# Fitting a nanobody to a Rhodospirillales regulator

How does a protein grip a surface where oily side chains lie among charges and exposed backbone? Covering the oily parts releases water, but any polar group covered along with them needs a new partner. That is the problem posed by our target, a regulator protein from Rhodospirillales.

The target sequence: MKILLVEDEVLIAMEQSFYLESAGHEVHGPASTSEKALILAQEVKPDLALVDIHLAQGSSGIDAARRMTALGIPCLFVTSYREEVEPTREYGVGCLPKPFSQTSLVSAVEVVSAILAGRTPTKVPDTMELFS

The starting binder, a nanobody of 120 residues: QLQLVESGGGLVQAGGSLRLSCTASGFTDEMGWFRQGPGKEREFVASISWDGGSTYYADSVKGRFTISRDNAKNTLYLQMNSLKSEDTAVYYCAALALIDRRLGITRVYWGKGTRVTVSS

Computed backbone of the complex, before any changes:
């Protein structure tokens, strides 16, 4: 899949890129703000965005996901805090908590890919939450 | 397309030292080193800001490894001292690079890796 990273922490974006490219995905970004995420989404037209709730300079990952949803781009939230999940349910397919492993990140993306293709997902990470 | 080429890997005895290099084909923002040991998941080692002012290290290497960069040569370094058998891995260079200055678009690039083997 073409995957857009919406993440302001470069180290985390490097980890995500490393794991996902090793699994055969085409990775774009990172976009460190909601505005940069929108620009990249229109240029790349990704199949999925991975969105951190807190971005640079007070920029909102929830706002970024709302804008991706308006473009027809599904979002998976990647977050450090469970209490922030509730506002994300309208604009995402699910949530994977930080910290993540290579296995949990790759499996989470495969689960979303299956759902988007109308297939039953397998090996859902224990920590992952799917919305609706 | 940015290219990253690692060098300096090899066989070294425990307690020894090794210096890794990574040469980039163009300008880079943040750079870092990652590694994958036998049968292990990939892990972060160290990272450095574009101007060298901020460095970060994994706890497992803190005090033993030093990351640095020479922007005139487009080269990233990892000085590895007091090497241990658990440091045996393929070491990968990472760089954040601007691919479109007008739009502010970036991408993460990876080298193909260099092997380090620490023998007892």
């Amino acid at each position: 899949m073409k995957i857009l990273l919406v993440e302001d922490e470069v180290l985390i974006a490097m980890e995500q890129s490393f794991y996902l490219e090793s699994a055969g995905h085409e990775v774009h970004g990172p976009a460190s703000t909601s505005e940069k995420a929108l620009i990249l989404a229109q240029e790349v037209k990704p199949d999925l965005a991975l969105v951190d709730i807190h971005l640079a300079q007070g920029s909102s990952g929830i706002d970024a996901a709302r804008r991706m949803t308006a473009l027809g781009i599904p979002c998976l939230f990647v977050t450090s805090y469970r209490e922030e999940v509730e506002p994300t349910r309208e604009y995402g397919v699910g949530c994977l908590p930080k910290p993540f492993s290579q296995t949990s990140l790759v499996s989470a993306v495969e689960v979303v890919s299956a759902i988007l293709a109308g297939r039953t997902p397998t090996k859902v990470p224990d920590t992952m939450e799917l919305f609706s | 397309q940015l290219q990253l080429v690692e060098s300096g890997g090899g066989l070294v005895q425990a307690g020894g030292s090794l210096r890794l290099s990574c040469t980039a084909s163009g300008f880079t923002d943040e750079m870092g080193w990652f590694r994958q040991g036998p049968g292990k998941e990939r892990e972060f080692v160290a990272s450095i800001s574009w101007d060298g002012g901020s460095t970060y290290y994994a706890d497992s290497v803190k005090g033993r490894f030093t990351i640095s960069r020479d922007n005139a040569k487009n080269t990233l370094y990892l000085q590895m001292n007091s090497l241990k058998s658990e440091d045996t891995a393929v070491y990968y260079c990472a760089a954040l690079a601007l691919i479109d200055r007008r739009l502010g678009i970036t991408r993460v690039y990876w080298g193909k890796g260099t092997r380090v083997t620490v023998s007892s």

Numbering runs sequentially along each chain and follows no antibody scheme. Every verdict on binding here is computed from the interface of a predicted structure, and nothing is measured.

## 1. V108H

True or false: the V108H mutant binds the target less tightly than the starting design does. True, it is predicted to bind far less tightly. The binder's V108 rests against M14 and S17 on a target helix, and with histidine there the nanobody cannot be placed reliably. We have no new contacts to inspect, but a polar ring probably fits poorly where a compact hydrocarbon sits. Valine stays.

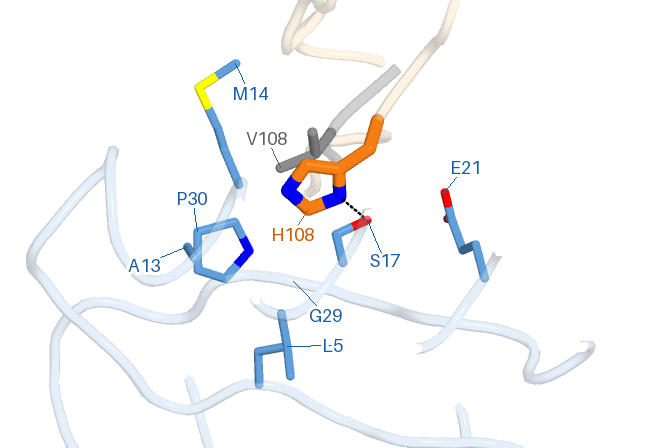
V108H, with the old side chain in gray, the new one in orange, and target residues including A13, M14, S17 and P30 in blue. These views use one predicted model apiece and draw its polar contacts as dashes; a bond that most other predictions lack is treated as absent in the text.

## 2. V108M

Does V108M make this nanobody a weaker binder? Yes, weaker, by prediction. Methionine keeps valine's contacts with target M14 and S17 and also reaches A13 and P30, so touching more residues is not enough. Holding its flexible chain still may cost more than the extra packing repays, and we keep valine.

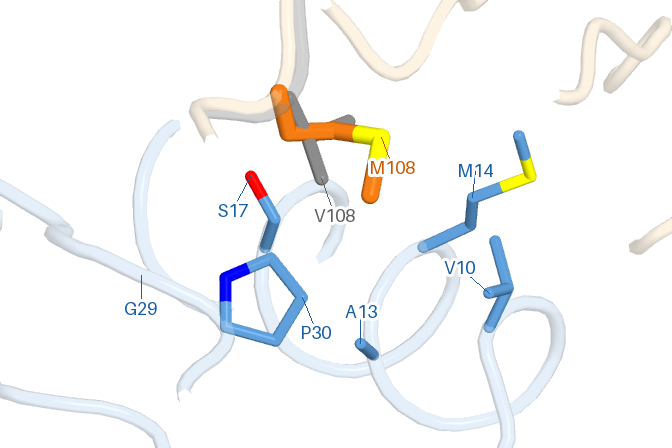
V108M among target V10, A13, M14, S17, G29 and P30.

## 3. T106E

We need a binder at least as good as the best design so far. Does T106E clear that bar? Yes, and it is predicted to surpass it. The binder's threonine makes a hydrogen bond to the backbone of target P30, whereas glutamate only grazes G29 and P30. The contacts do not explain why giving up that bond should help. We carry E106 forward.

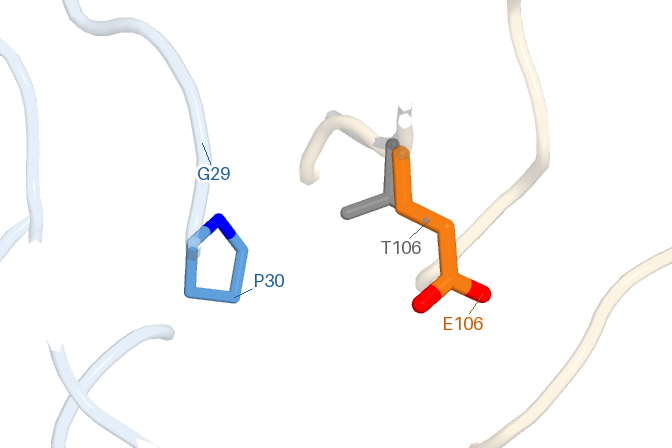
T106E beside target G29 and P30.

## 4. L96V

Is L96V likely to harm binding? Yes, the predicted harm is large. Leucine lies against target V10 and P30, but valine, one carbon shorter, only brushes V10 and M14. Elsewhere, binder R107 loses its hydrogen bond to the backbone of target V27, while binder R42 gains one to target S22. Leucine's length and shape seem to matter for spanning V10 and P30, and it stays.

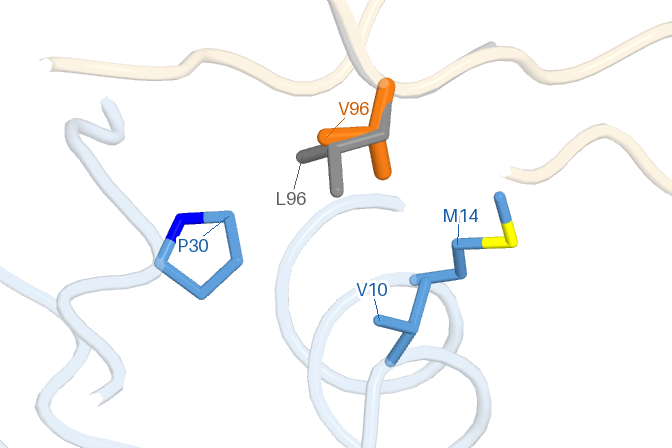
L96V with target V10, M14 and P30.

## 5. A94Y

Does A94Y reduce binding to the target? Yes, predicted binding falls sharply. The methyl group of binder A94 sits against target M14, and the tyrosine mutant yields no trustworthy arrangement of the complex. The likely reason is that M14 already fills the space a ring would need. We retain alanine.

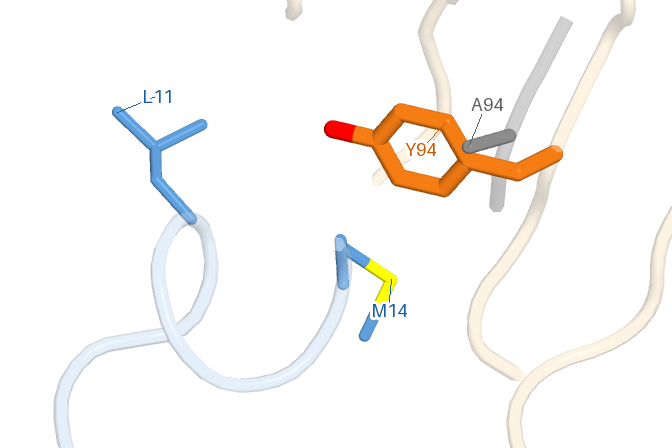
A94Y near target L11 and M14.

## 6. I105L

True or false: the I105L mutant binds less tightly than the best design so far. False; it is predicted to bind more tightly. Isoleucine touches I39 and L40 on another target helix, and leucine keeps both while adding K36.

The two side chains are isomers, so moving the branch outward probably improves the fit. The gain comes even though binder D100 now lies near target E43, another negative charge. L105 joins E106 in the design.

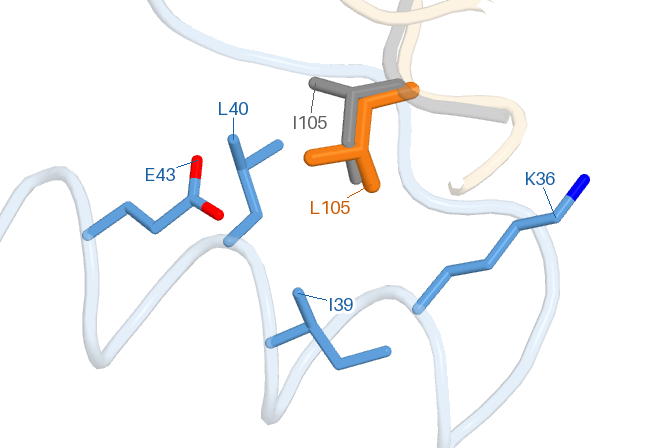
I105L alongside target K36, I39, L40 and E43.

## 7. E30Y and A94W

Do E30Y and A94W together make a weaker binder? Yes, a far weaker one in the prediction. Binder E30 leans on target V10, while its tyrosine replacement finds no lasting partner. At binder position 94, tryptophan reaches target V10 and L11 as well as alanine's partner, M14.

Meanwhile, binder F34 loses target F18, and binder E41 loses its hydrogen bonds to target T103. A bulky ring at 94 may wedge the surfaces apart, which would fit A94Y too, but we cannot separate the two substitutions. Neither is kept.

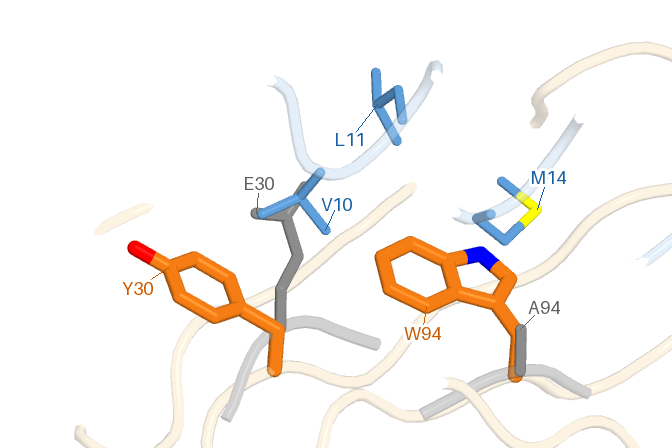
E30Y and A94W with target V10, L11 and M14.

## 8. I99E

Is the I99E mutant at least as good as the best design so far? Yes, its predicted binding is about equal. Isoleucine skims target L40, and glutamate skims H28 instead, while binder L103 picks up a contact with target E43. A position so lightly engaged can probably leave a charge in water. With no clear gain, I99 remains.

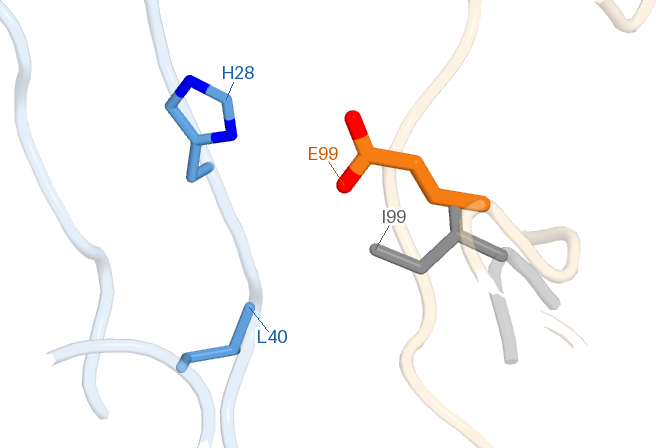
I99E with target H28 and L40.

## 9. G104K

Is G104K likely to be harmful? No, it is expected to be neutral for binding. Glycine and lysine both make only glancing contact with target K36, so the added chain may point into solvent. Binder D100 is no longer close to target E43, yet no net benefit appears. We stay with glycine.

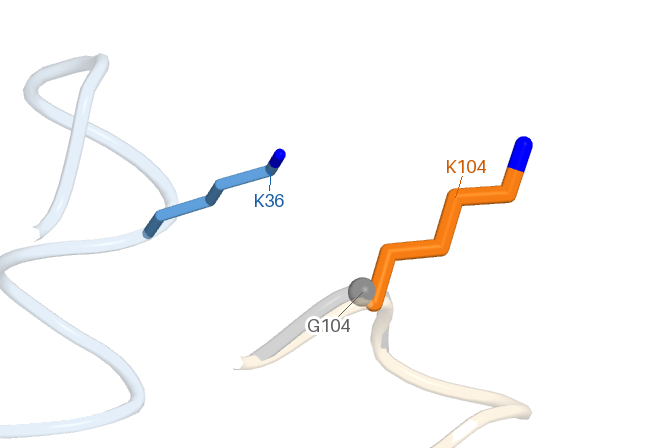
G104K next to target K36.

## 10. L105K

Does L105K reduce binding? Yes, and the computed loss is large. Leucine covers target K36, I39 and L40. Lysine keeps only L40 of these and forms a salt bridge with E43, while binder R42 also loses its packing against target Y19 and S22.

An exposed salt bridge competes with water, and this one apparently cannot repay the loss of a well-fitted hydrophobic group. L105 stays.

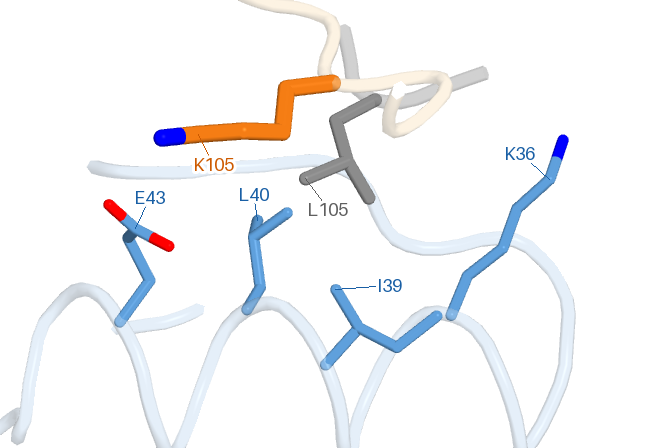
L105K beside target K36, I39, L40 and E43.

## 11. R107Q and V108I

True or false: the mutant carrying R107Q and V108I binds less tightly than the best design so far. False; its modelled binding is tighter. Glutamine preserves arginine's hydrogen bond to the backbone of target V27 and adds one to that of G29. Isoleucine keeps valine's partners, target M14 and S17, adds A13 and P30, and makes a backbone-to-backbone hydrogen bond with G29. Binder L103 also settles against target I39.

Notice that methionine at 108 packs against the same residues and fares poorly. Isoleucine, which like valine branches at the beta carbon, may reach them with less flexibility to lose. Still, the credit belongs to the pair, and both go forward.

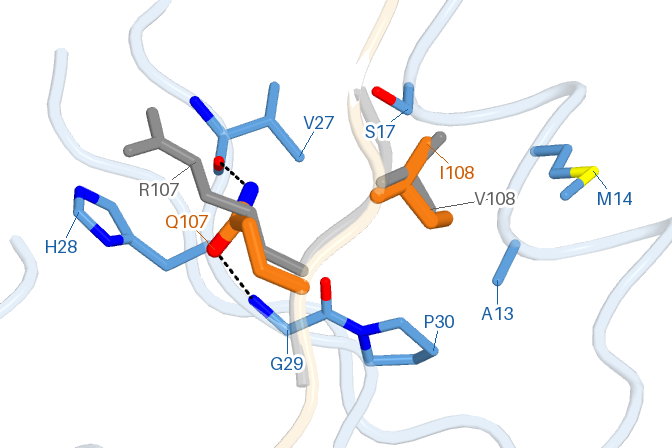
R107Q and V108I among target A13, M14, S17, V27, H28, G29 and P30.

## 12. G104W and I108S

Do G104W and I108S weaken the binder? Yes, it is predicted to be much weaker. Serine gives up isoleucine's packing and its bond to target G29, and hydrogen-bonds to target E21 instead. Tryptophan loses glycine's backbone hydrogen bond to target K36, lies against G29, K36 and L40, and pairs its own backbone with that of G29.

The whole nanobody shifts, and its R42 loses a hydrogen bond to the backbone of target F18 along with packing against Y19 and S22. The new contacts seem a poor trade for the old seating, though either substitution could be responsible. Both are dropped.

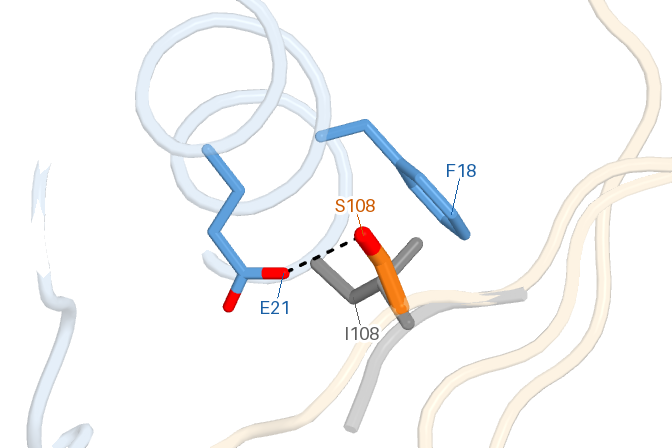
I108S with target F18 and E21, the old binder superimposed on the new pose.

## 13. E106V and I108L

The bar is still the best design so far. Does the mutant with E106V and I108L clear it? No, its predicted binding falls short. Valine rests on target P30, where glutamate only grazes G29, P30 and L40. Leucine keeps most of isoleucine's contacts, including the backbone bond, but loses target S17.

This fits a preference for beta branching at binder position 108, although removing glutamate may also matter. We keep E106 and I108.

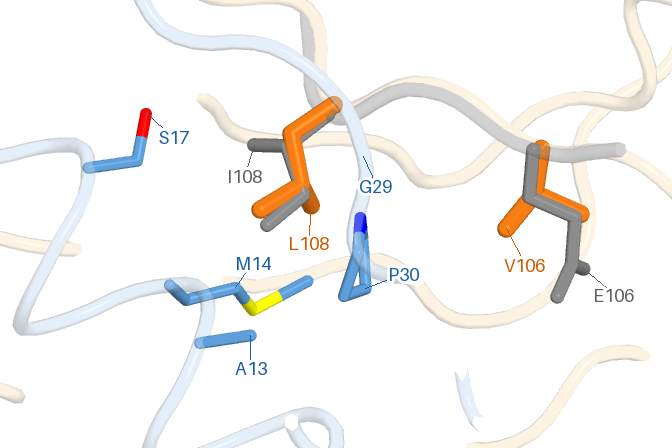
E106V and I108L near target A13, M14, S17, G29 and P30.

## 14. I99M

Is I99M likely to hurt binding? No, the prediction is roughly neutral. Either side chain just brushes target L40. Target K36 loses its hydrogen bond with the backbone of binder G104 and its packing with binder L105, at no evident cost. Position 99 again looks peripheral, and isoleucine remains.

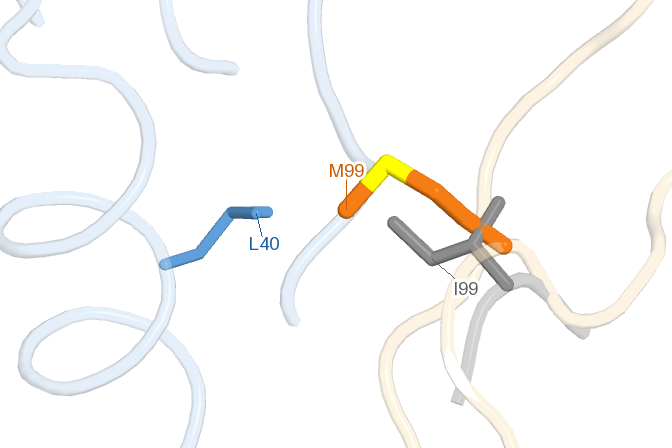
I99M beside target L40.

## 15. A95M

Does A95M reduce binding to the target? Yes, it is predicted to. Alanine and methionine both scarcely reach target M14, so the local contacts do not explain the loss. Binder R42 does lose its hydrogen bond to the backbone of target F18, hinting that the extra bulk may disturb the fit indirectly. Alanine stays.

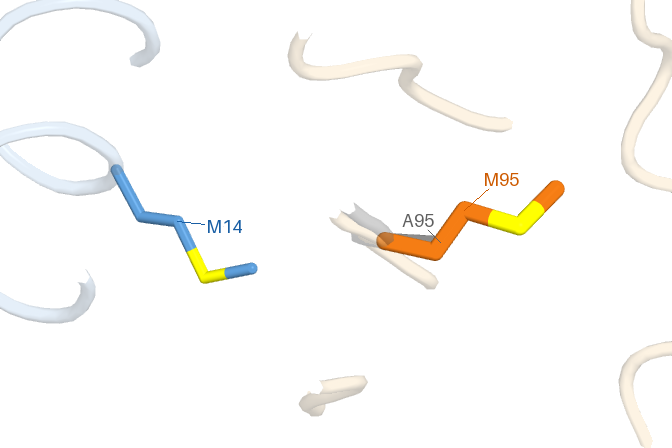
A95M near target M14.

## 16. L96F

True or false: the L96F mutant binds less tightly than the best design so far. True, and by a wide predicted margin. Phenylalanine meets the same target residues as leucine, V10 and P30, so the contacts alone give no reason. Taken with L96V, the result suggests a space that suits leucine's shape, with valine too short and a flat ring too bulky or rigid. We keep L96.

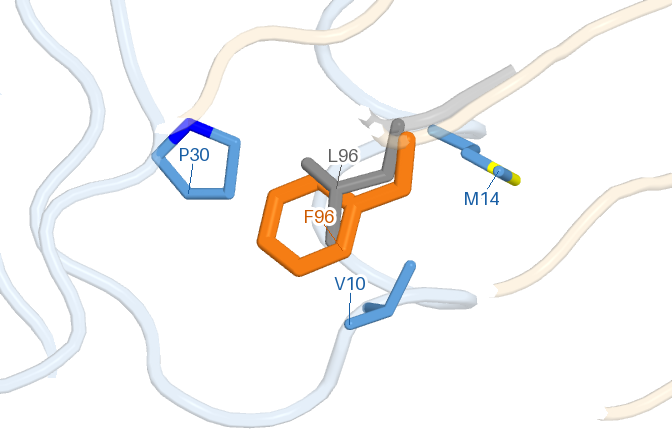
L96F with target V10, M14 and P30.

## 17. L103T

Does L103T make the nanobody a weaker binder? No, predicted binding is essentially unchanged. Leucine and threonine both lie against target I39, which suggests that a smaller, partly polar side chain serves equally well here. The substitution is not carried forward.

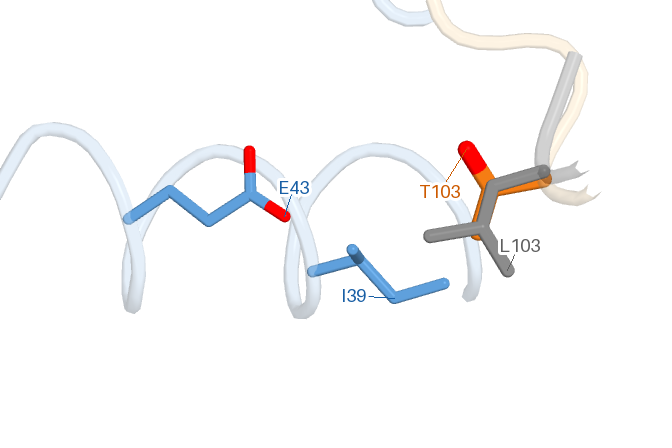
L103T beside target I39 and E43.

## What this target asks of a binder

The best design overall carries I105L, T106E, R107Q and V108I. It is predicted to bind far better than the starting design, and its interface is modelled with confidence.

Its sequence: QLQLVESGGGLVQAGGSLRLSCTASGFTDEMGWFRQGPGKEREFVASISWDGGSTYYADSVKGRFTISRDNAKNTLYLQMNSLKSEDTAVYYCAALALIDRRLGLEQIYWGKGTRVTVSS

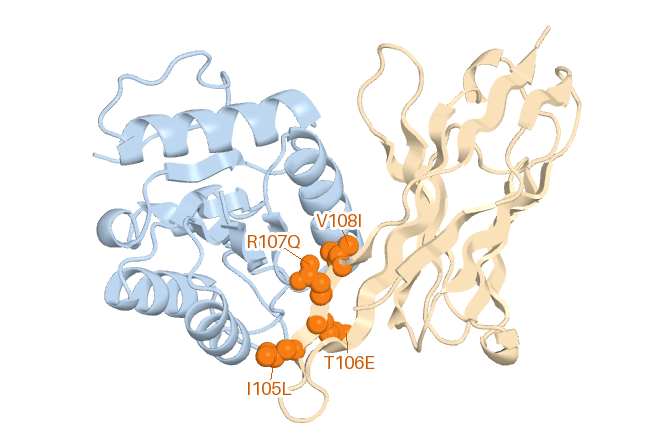
The final complex, with the target in pale blue, the binder in pale orange, and the side chains that differ from the start as orange spheres.

So what do the predictions favor? First, they favor closely fitted hydrophobic side chains around target V10, M14 and P30: alanine at binder position 94, leucine at 96, and a beta-branched hydrocarbon at 108, where isoleucine does best in company with Q107. Leucine at binder position 105 covers the neighboring patch at target I39 and L40. The binder's aromatic F34, F44, Y92 and W110 cover target L11, M14 and F18 between them, though no mutant tests their contribution.

Second, the favored design gives the target's polar groups partners. Binder Q107 and the backbone of I108 engage the target backbone around V27 and G29, while the untested binder residues E41 and R42 hydrogen-bond to target T103 and Q102, respectively. Glutamate is favored over threonine at binder position 106 for reasons the contacts leave open, and positions 99, 103 and 104 tolerate the single substitutions tried.

Finally, the predictions argue against bulk at binder positions 94 and 95, a shorter or aromatic side chain at 96, a polar or more flexible one at 108, and trading the packing at 105 for a salt bridge. On this surface they favor a side chain that fits over one that merely touches more.